# Mutating a nanobody against a nuclear transport factor 2 family protein

The target was a nuclear transport factor 2 family protein from Actinomycetes, possibly a single domain of it.

Target sequence: MSNDNIILRGAASDALSGWTDLWNGELAKAEAICTPDVRIHFGGRTIGEAGDQVSTPSDLAGLIATFRATRPGLLYRVVEAYATADWGYSVWDATMGELHVGGIDTFHFTDGRIAHVYSVTAERPMSTSRRPPGGPG

Starting nanobody (both chains are numbered sequentially): QVQLQESGGGLVQAGGSLRLSCAASGIPLYFFNAAWYRQTPGKQRERIAIIKIRGKTEYVDSVKGRFTISRDDAKNTMYLQMNSLIPEDTAVYYCNLELIGLFPTEEFWGRGTQVTVSS

A model of the two together, with the target as the first chain:
């Protein structure tokens, strides 16, 4: 096990890193990191309707390209991530101009490749949290 | 570059028919709910028909039964078949793609096509 702050393993670590690269526009990553029958499940209505059309890495790359084509300067950054051989999650932020939101993705891996993703986008960044008030001091 | 181009408008006699087309380029229609709007001078645009990604359609009452929205995702085009036209259907017709996701973005609108129904 690595002594890093994030517990990532081999192929799953590459898949999580590639997922961020993919959403940042490196569309070839879809084939590299996903299973042939990848599925993505979004919590939002219109993105969920579009996501339900995804059944291959090519479909996924197409959706991401479409999403990005209308959002110049969109940038995703990982806040926190963790993966085992079988599953993982990523807490992320997205920026575009003055827009700053965040979200959470969860992943199921098959042989180190992403097979299923559940994704929700929040209206606020995940990196911008108030430290909970501590007790006295 | 994303573009929506309407065509098929023109002058038609009351009771006649027209078929409008909206061709999308630079973006695949496949991922979008798509709609037709119309606008008369001095009024806000009114959505009159929408076709969902999986083909479900919805219409406003004033066109229901007379207009049919359809899509051909392989040709990256959607259509509005307009039958039994009446003078009140005279307007500029616009195609539109419903925004995907919560992020602010530029809206996708065509430039519009004029439909004029004469008695």
């Amino acid at each position: 096990m690595s002594n890093d702050n994030i517990i990532l393993r081999g192929a799953a670590s590459d898949a999580l890193s590639g997922w961020t690269d993919l959403w940042n526009g490196e569309l070839a990553k879809a084939e590299a990191i996903c299973t042939p029958d990848v599925r993505i499940h979004f919590g939002g209505r219109t993105i969920g309707e579009a996501g339900d059309q995804v059944s291959t890495p090519s479909d996924l790359a197409g959706l991401i390209a479409t999403f990005r084509a209308t959002r110049p300067g969109l940038l995703y950054r990982v806040v926190e991530a963790y993966a085992t051989a079988d599953w993982g999650y990523s807490v992320w932020d997205a920026t575009m101009g003055e827009l700053h939101v965040g979200g959470i993705d969860t992943f199921h891996f098959t042989d180190g490749r992403i097979a299923h993703v559940y994704s929700v986008t929040a209206e606020r960044p995940m990196s911008t949290s108030r430290r909970p008030p501590g007790g006295p001091g | 570059q994303v573009q929506l181009q309407e065509s098929g408008g023109g002058l038609v006699q009351a009771g006649g028919s027209l078929r409008l087309s909206c061709a999308a380029s630079g973006i695949p229609l496949y991922f979008f709910n798509a709609a037709w709007y119309r606008q008369t001078p001095g009024k806000q645009r009114e959505r009159i028909a929408i076709i969902k990604i999986r083909g479900k359609t919805e219409y406003v009452d004033s066109v229901k039964g007379r207009f049919t929205i359809s899509r051909d995702d392989a040709k990256n085009t959607m259509y509005l078949q307009m039958n039994s036209l009446i003078p009140e259907d005279t307007a500029v017709y616009y195609c539109n793609l419903e925004l995907i996701g919560l992020f602010p973005t530029e809206e996708f609108w065509g430039r519009g096509t004029q439909v004029t129904v004469s008695s």

No experimental measurements were used; all structures and binding effects are computational predictions.

## Trial 1: E106L

With E106L, the binder was predicted to bind far worse. Its CDR3 glutamate had only grazed target T70, and the leucine variant could not be placed reliably on the target. So slight a contact does not explain the loss. The starting design remained the template, the best design so far.

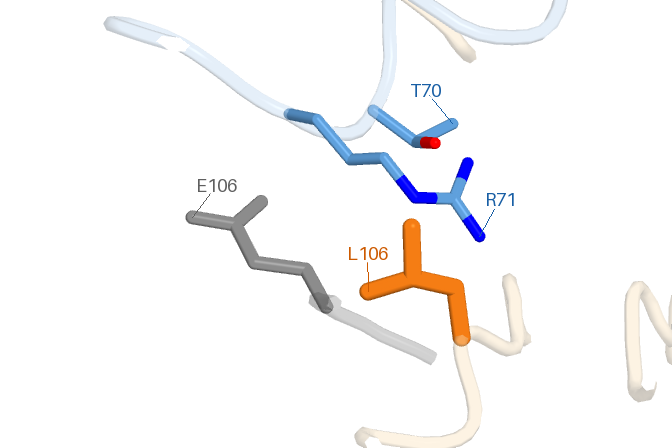
E106L near target T70 and R71, with the variant laid onto the earlier pose, the old side chain gray, the new one orange and target residues blue. Dashes in these pictures mark polar contacts in a single prediction; the text counts only contacts that most of the models share.

## Trial 2: I100P

Against the target, the I100P variant performed far worse than the template in the prediction. This CDR3 isoleucine had packed against target I47 and A50 and made a backbone hydrogen bond to R71. The mutant had no dependable pose, perhaps because proline shortens the side chain's reach and constrains the loop.

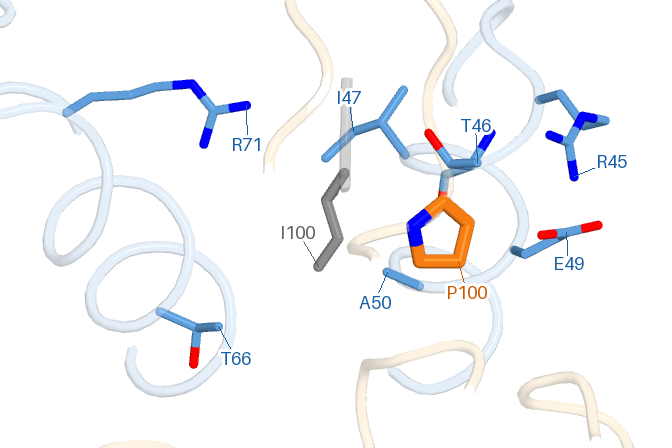
I100P laid onto the earlier pose, among target residues including I47, A50 and R71.

## Trial 3: F32T

The F32T mutant looked like a large step backward in predicted binding. In CDR1, F32 had rested against target T66; with threonine, no convincing complex emerged. The small, polar side chain probably could not replace the ring's broad packing surface.

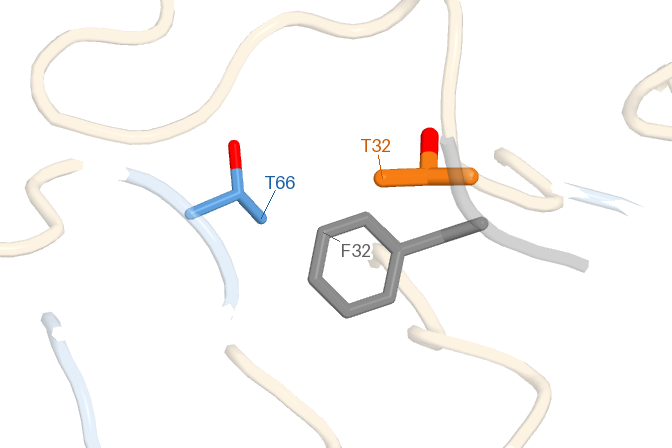
F32T beside target T66.

## Trial 4: R54L

For binding to the target, R54L was computed to be strongly detrimental. The CDR2 arginine had formed a salt bridge with target D52, which leucine cannot make. The mutant's placement was uncertain, however, so the loss could not be pinned on that bridge.

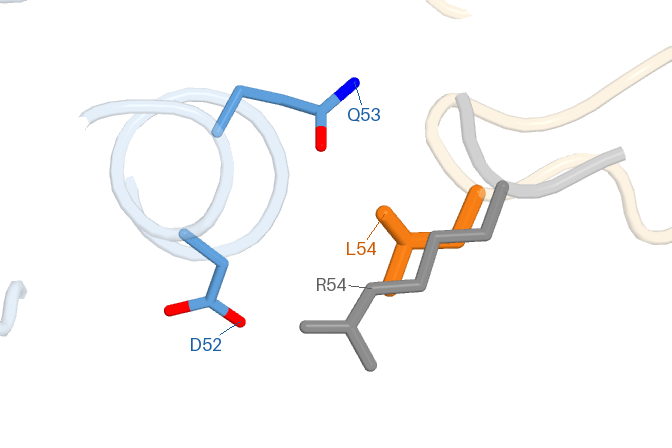
R54L laid onto the earlier pose, near target D52 and Q53.

## Trial 5: L99Q

As for L99Q, the binder ended up far weaker in the prediction, with no trustworthy pose. Binder L99, in CDR3, had hydrogen-bonded to target T46 through its backbone. Glutamine has the same backbone, so the nonpolar side chain may have mattered indirectly, by supporting the loop.

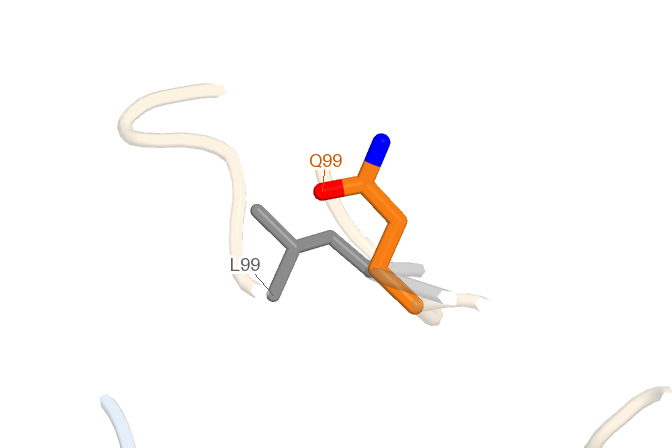
L99Q, with no target residue close enough to be drawn.

## Trial 6: P28L

The P28L variant was predicted to outperform the template. The CDR1 proline had packed against target T66. Leucine instead packed against G62 and made a backbone hydrogen bond to T66, while binder framework residue V2 gained contact with target A69.

Replacing proline frees a backbone NH, and a helical glycine leaves room for a neighbor's side chain; both may have helped. P28L was carried forward in the new template.

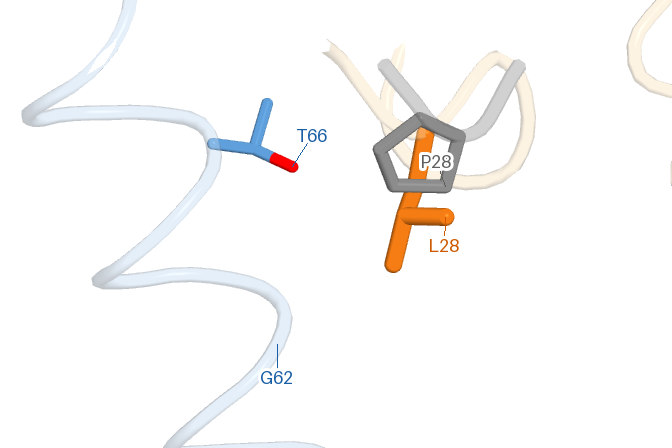
P28L beside target G62 and T66.

## Trial 7: I53G

The I53G mutant appeared to be a major setback for predicted binding. In CDR2, I53 had lain against target E49 and Q53, polar residues whose carbon stems offer a packing surface. The glycine variant found no reliable pose, plausibly because it removed that packing and loosened the loop.

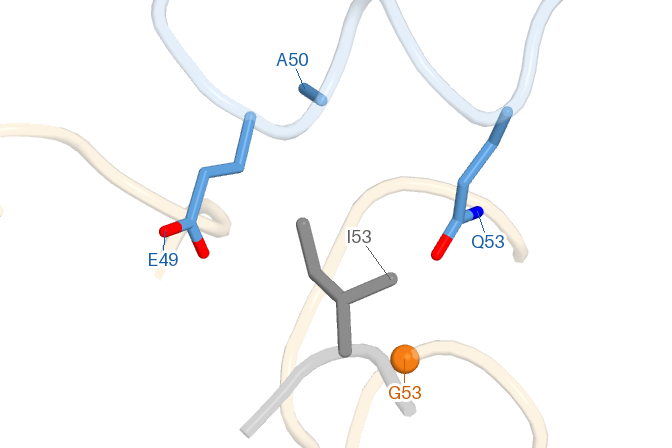
I53G near target E49, A50 and Q53.

## Trial 8: Y30R

For predicted binding, Y30R was beneficial. The CDR1 tyrosine had packed against target Q53 and made a backbone hydrogen bond with it. Arginine hydrogen-bonded to the backbone of Q53 and added a salt bridge to target D59. Its long, positively charged side chain probably suited this acidic spot better. Y30R joined P28L in the template.

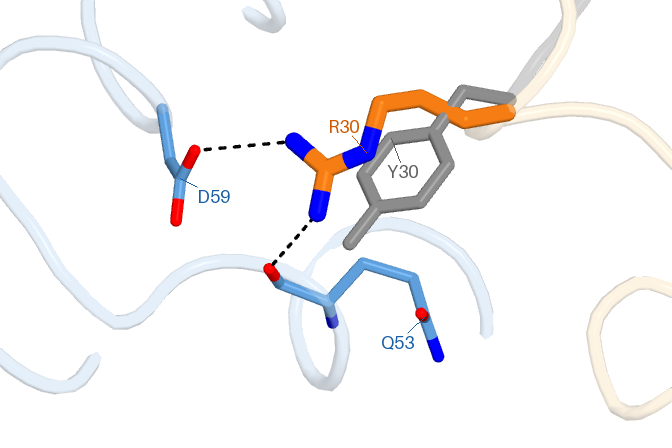
Y30R with target Q53 and D59.

## Trial 9: I100P

With I100P in the updated template, the binder again came out far worse in the model. Isoleucine had packed against target T46 and F67, whereas proline packed against T46 and I47. Binder V2 also lost target A69. The backbone hydrogen bond to target R71 survived, which suggested that the trouble lay in lost reach toward F67 or altered loop shape.

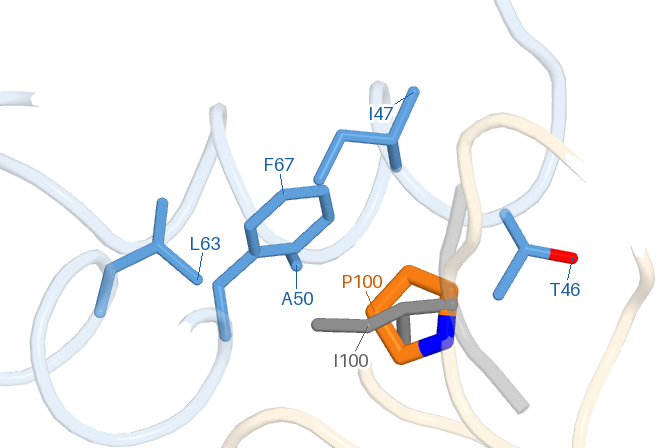
I100P among target residues including T46, I47 and F67.

## Trial 10: R54L

Against the target, this R54L variant was predicted to perform worse than the template. Here binder R54 had merely brushed target Q53, and leucine gained packing against E49. There was no salt bridge to lose, so the direct contacts did not explain the result. A positive charge may simply be favorable near this acidic surface.

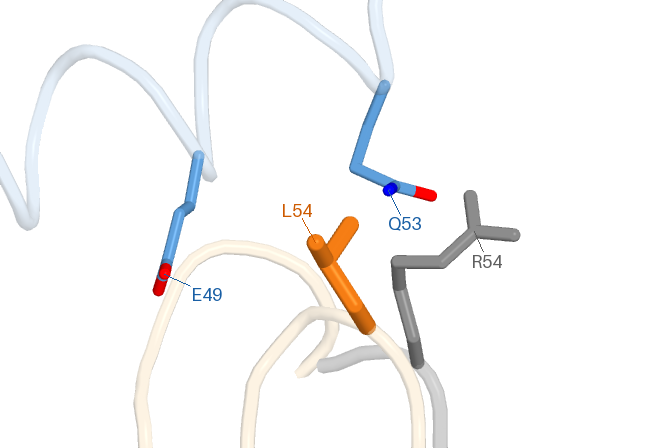
R54L near target E49 and Q53.

## Trial 11: F32T

The F32T mutant once more looked like a large predicted loss. Binder F32 had packed against target T66, but threonine made no lasting contact. Binder V2 lost target A69, and binder I100 lost its backbone hydrogen bond to target R71. The ring therefore seemed to help seat the interface beyond its own contact.

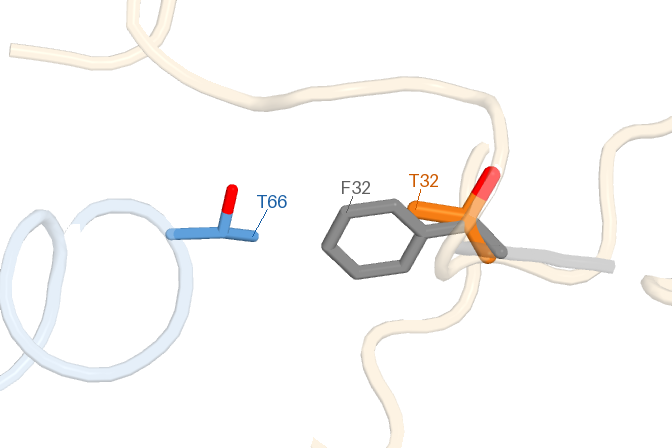
F32T next to target T66.

## Trial 12: E106L

In this template too, E106L was highly detrimental to computed binding. The glutamate had made no persistent target contact, whereas leucine packed against target F67 and R71. Binder L99 gained packing against target T46 and I47, and binder I100 traded its hydrogen bond to R71 for a backbone-to-backbone bond with I47. Binder V2 lost target A69.

The leucine may have drawn CDR3 into a less favorable arrangement. Added contacts did not guarantee a better design.

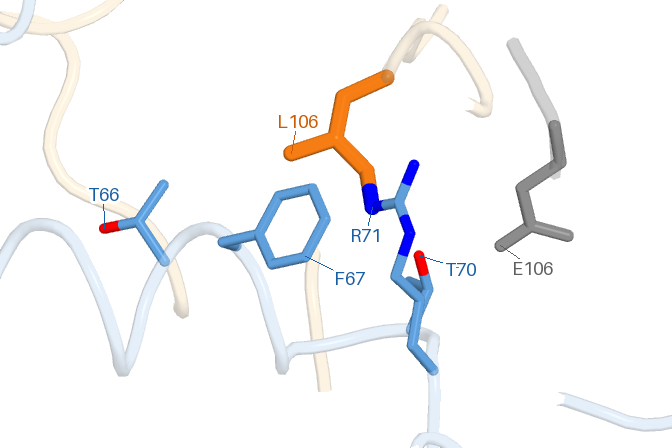
E106L near target F67, T70 and R71, with the old binder laid onto the new pose.

## Trial 13: N33K

As for N33K, the binder's predicted binding ended up far worse. The CDR1 asparagine had hydrogen-bonded to target E49. Lysine, despite its complementary charge, held no stable target contact, and binder R30 lost its bond to the backbone of target Q53. The site probably needed asparagine's short, well-placed amide more than a charge.

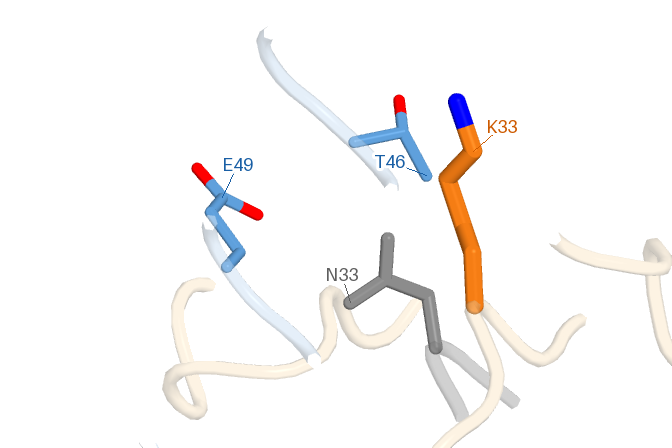
N33K near target T46 and E49.

## Trial 14: G101Y

The G101Y variant fell far below the template in modeled binding. The CDR3 glycine had made a backbone hydrogen bond to target T46. Tyrosine made no consistent contact, and neighboring I100 lost its packing against T46. Glycine likely allowed a close approach or backbone turn that a bulky residue could not.

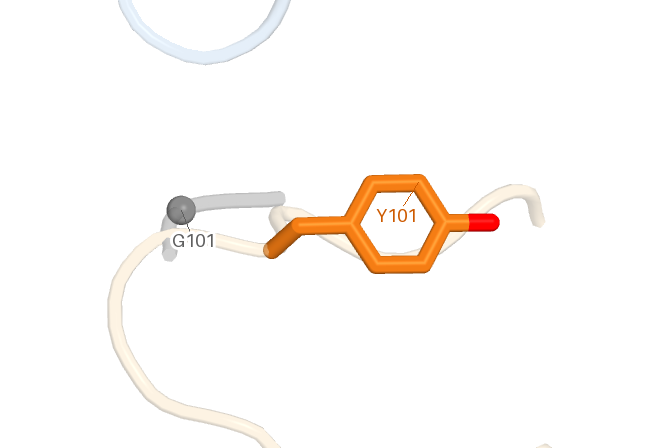
G101Y with the old binder laid onto the new pose and no target residue close enough to be drawn.

## Trial 15: K52G

The K52G mutant looked about even with the template in predicted binding. Neither lysine nor glycine at this CDR2 position kept a contact with the target, consistent with a side chain that contributed little. The mutation was not carried forward.

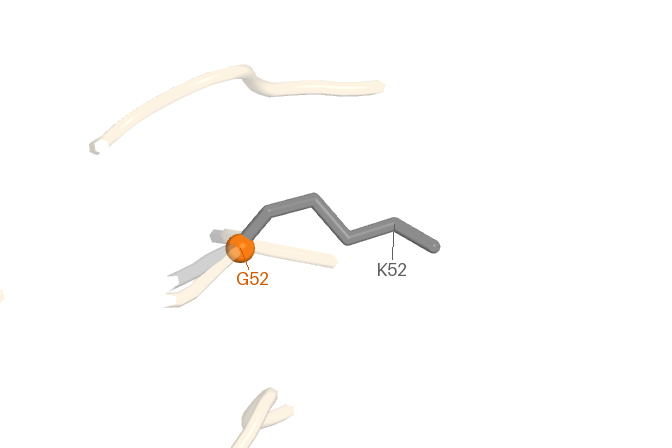
K52G, with no target residue near enough to be drawn.

## Trial 16: F108N

For binding to the target, F108N was predicted to be detrimental. The CDR3 phenylalanine had packed against target T70, and asparagine lost that contact. Binder V2 gained packing against T70 and binder P104 against target M96, but these apparently did not make up for the ring.

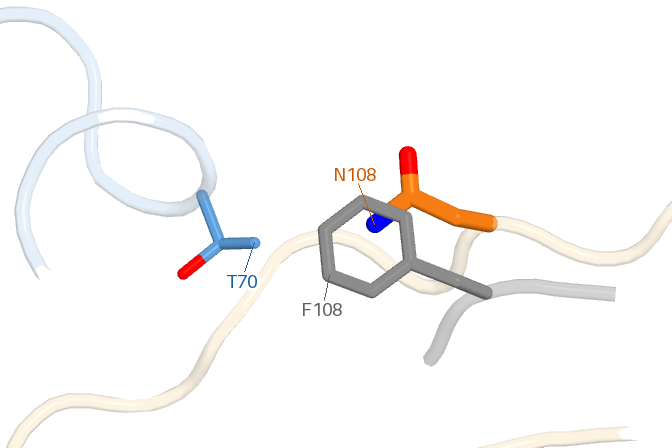
F108N beside target T70.

## The final design

The best design combined P28L and Y30R, both in CDR1. It was predicted to bind far better than the starting nanobody, although its modeled interface was only moderately certain.

Final sequence: QVQLQESGGGLVQAGGSLRLSCAASGILLRFFNAAWYRQTPGKQRERIAIIKIRGKTEYVDSVKGRFTISRDDAKNTMYLQMNSLIPEDTAVYYCNLELIGLFPTEEFWGRGTQVTVSS

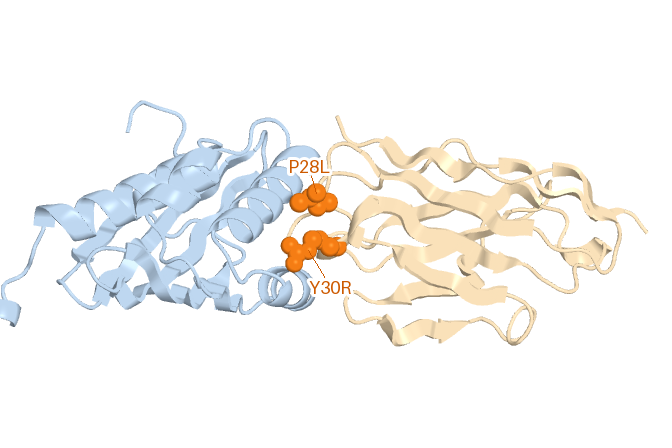
The final complex, with the target pale blue, the binder pale orange and the side chains that differ from the start shown as orange spheres.

## What this target wants from a binder

The predictions favored nonpolar packing along the target's helices. Binder L28 against G62, F32 against T66, F108 against T70, I100 against T46 and F67, and I53 against E49, A50 and Q53 each did better than the alternative tried. Binder F31 also packed against the helices, and F103 against target strand residues L99 and V101, but neither was varied.

Among polar contacts, the models favored a long cation at binder position 30 to reach target D59, and a short amide at 33 for target E49. They also favored keeping binder L99, I100 and G101, whose backbones bonded to target T46 and R71, along with R54 and E106, despite their scant direct contact.

By these predictions, a design should avoid shrinking the packing residues and avoid proline at 100, bulk at 101, glutamine at 99, lysine at 33 and leucine at 54 or 106.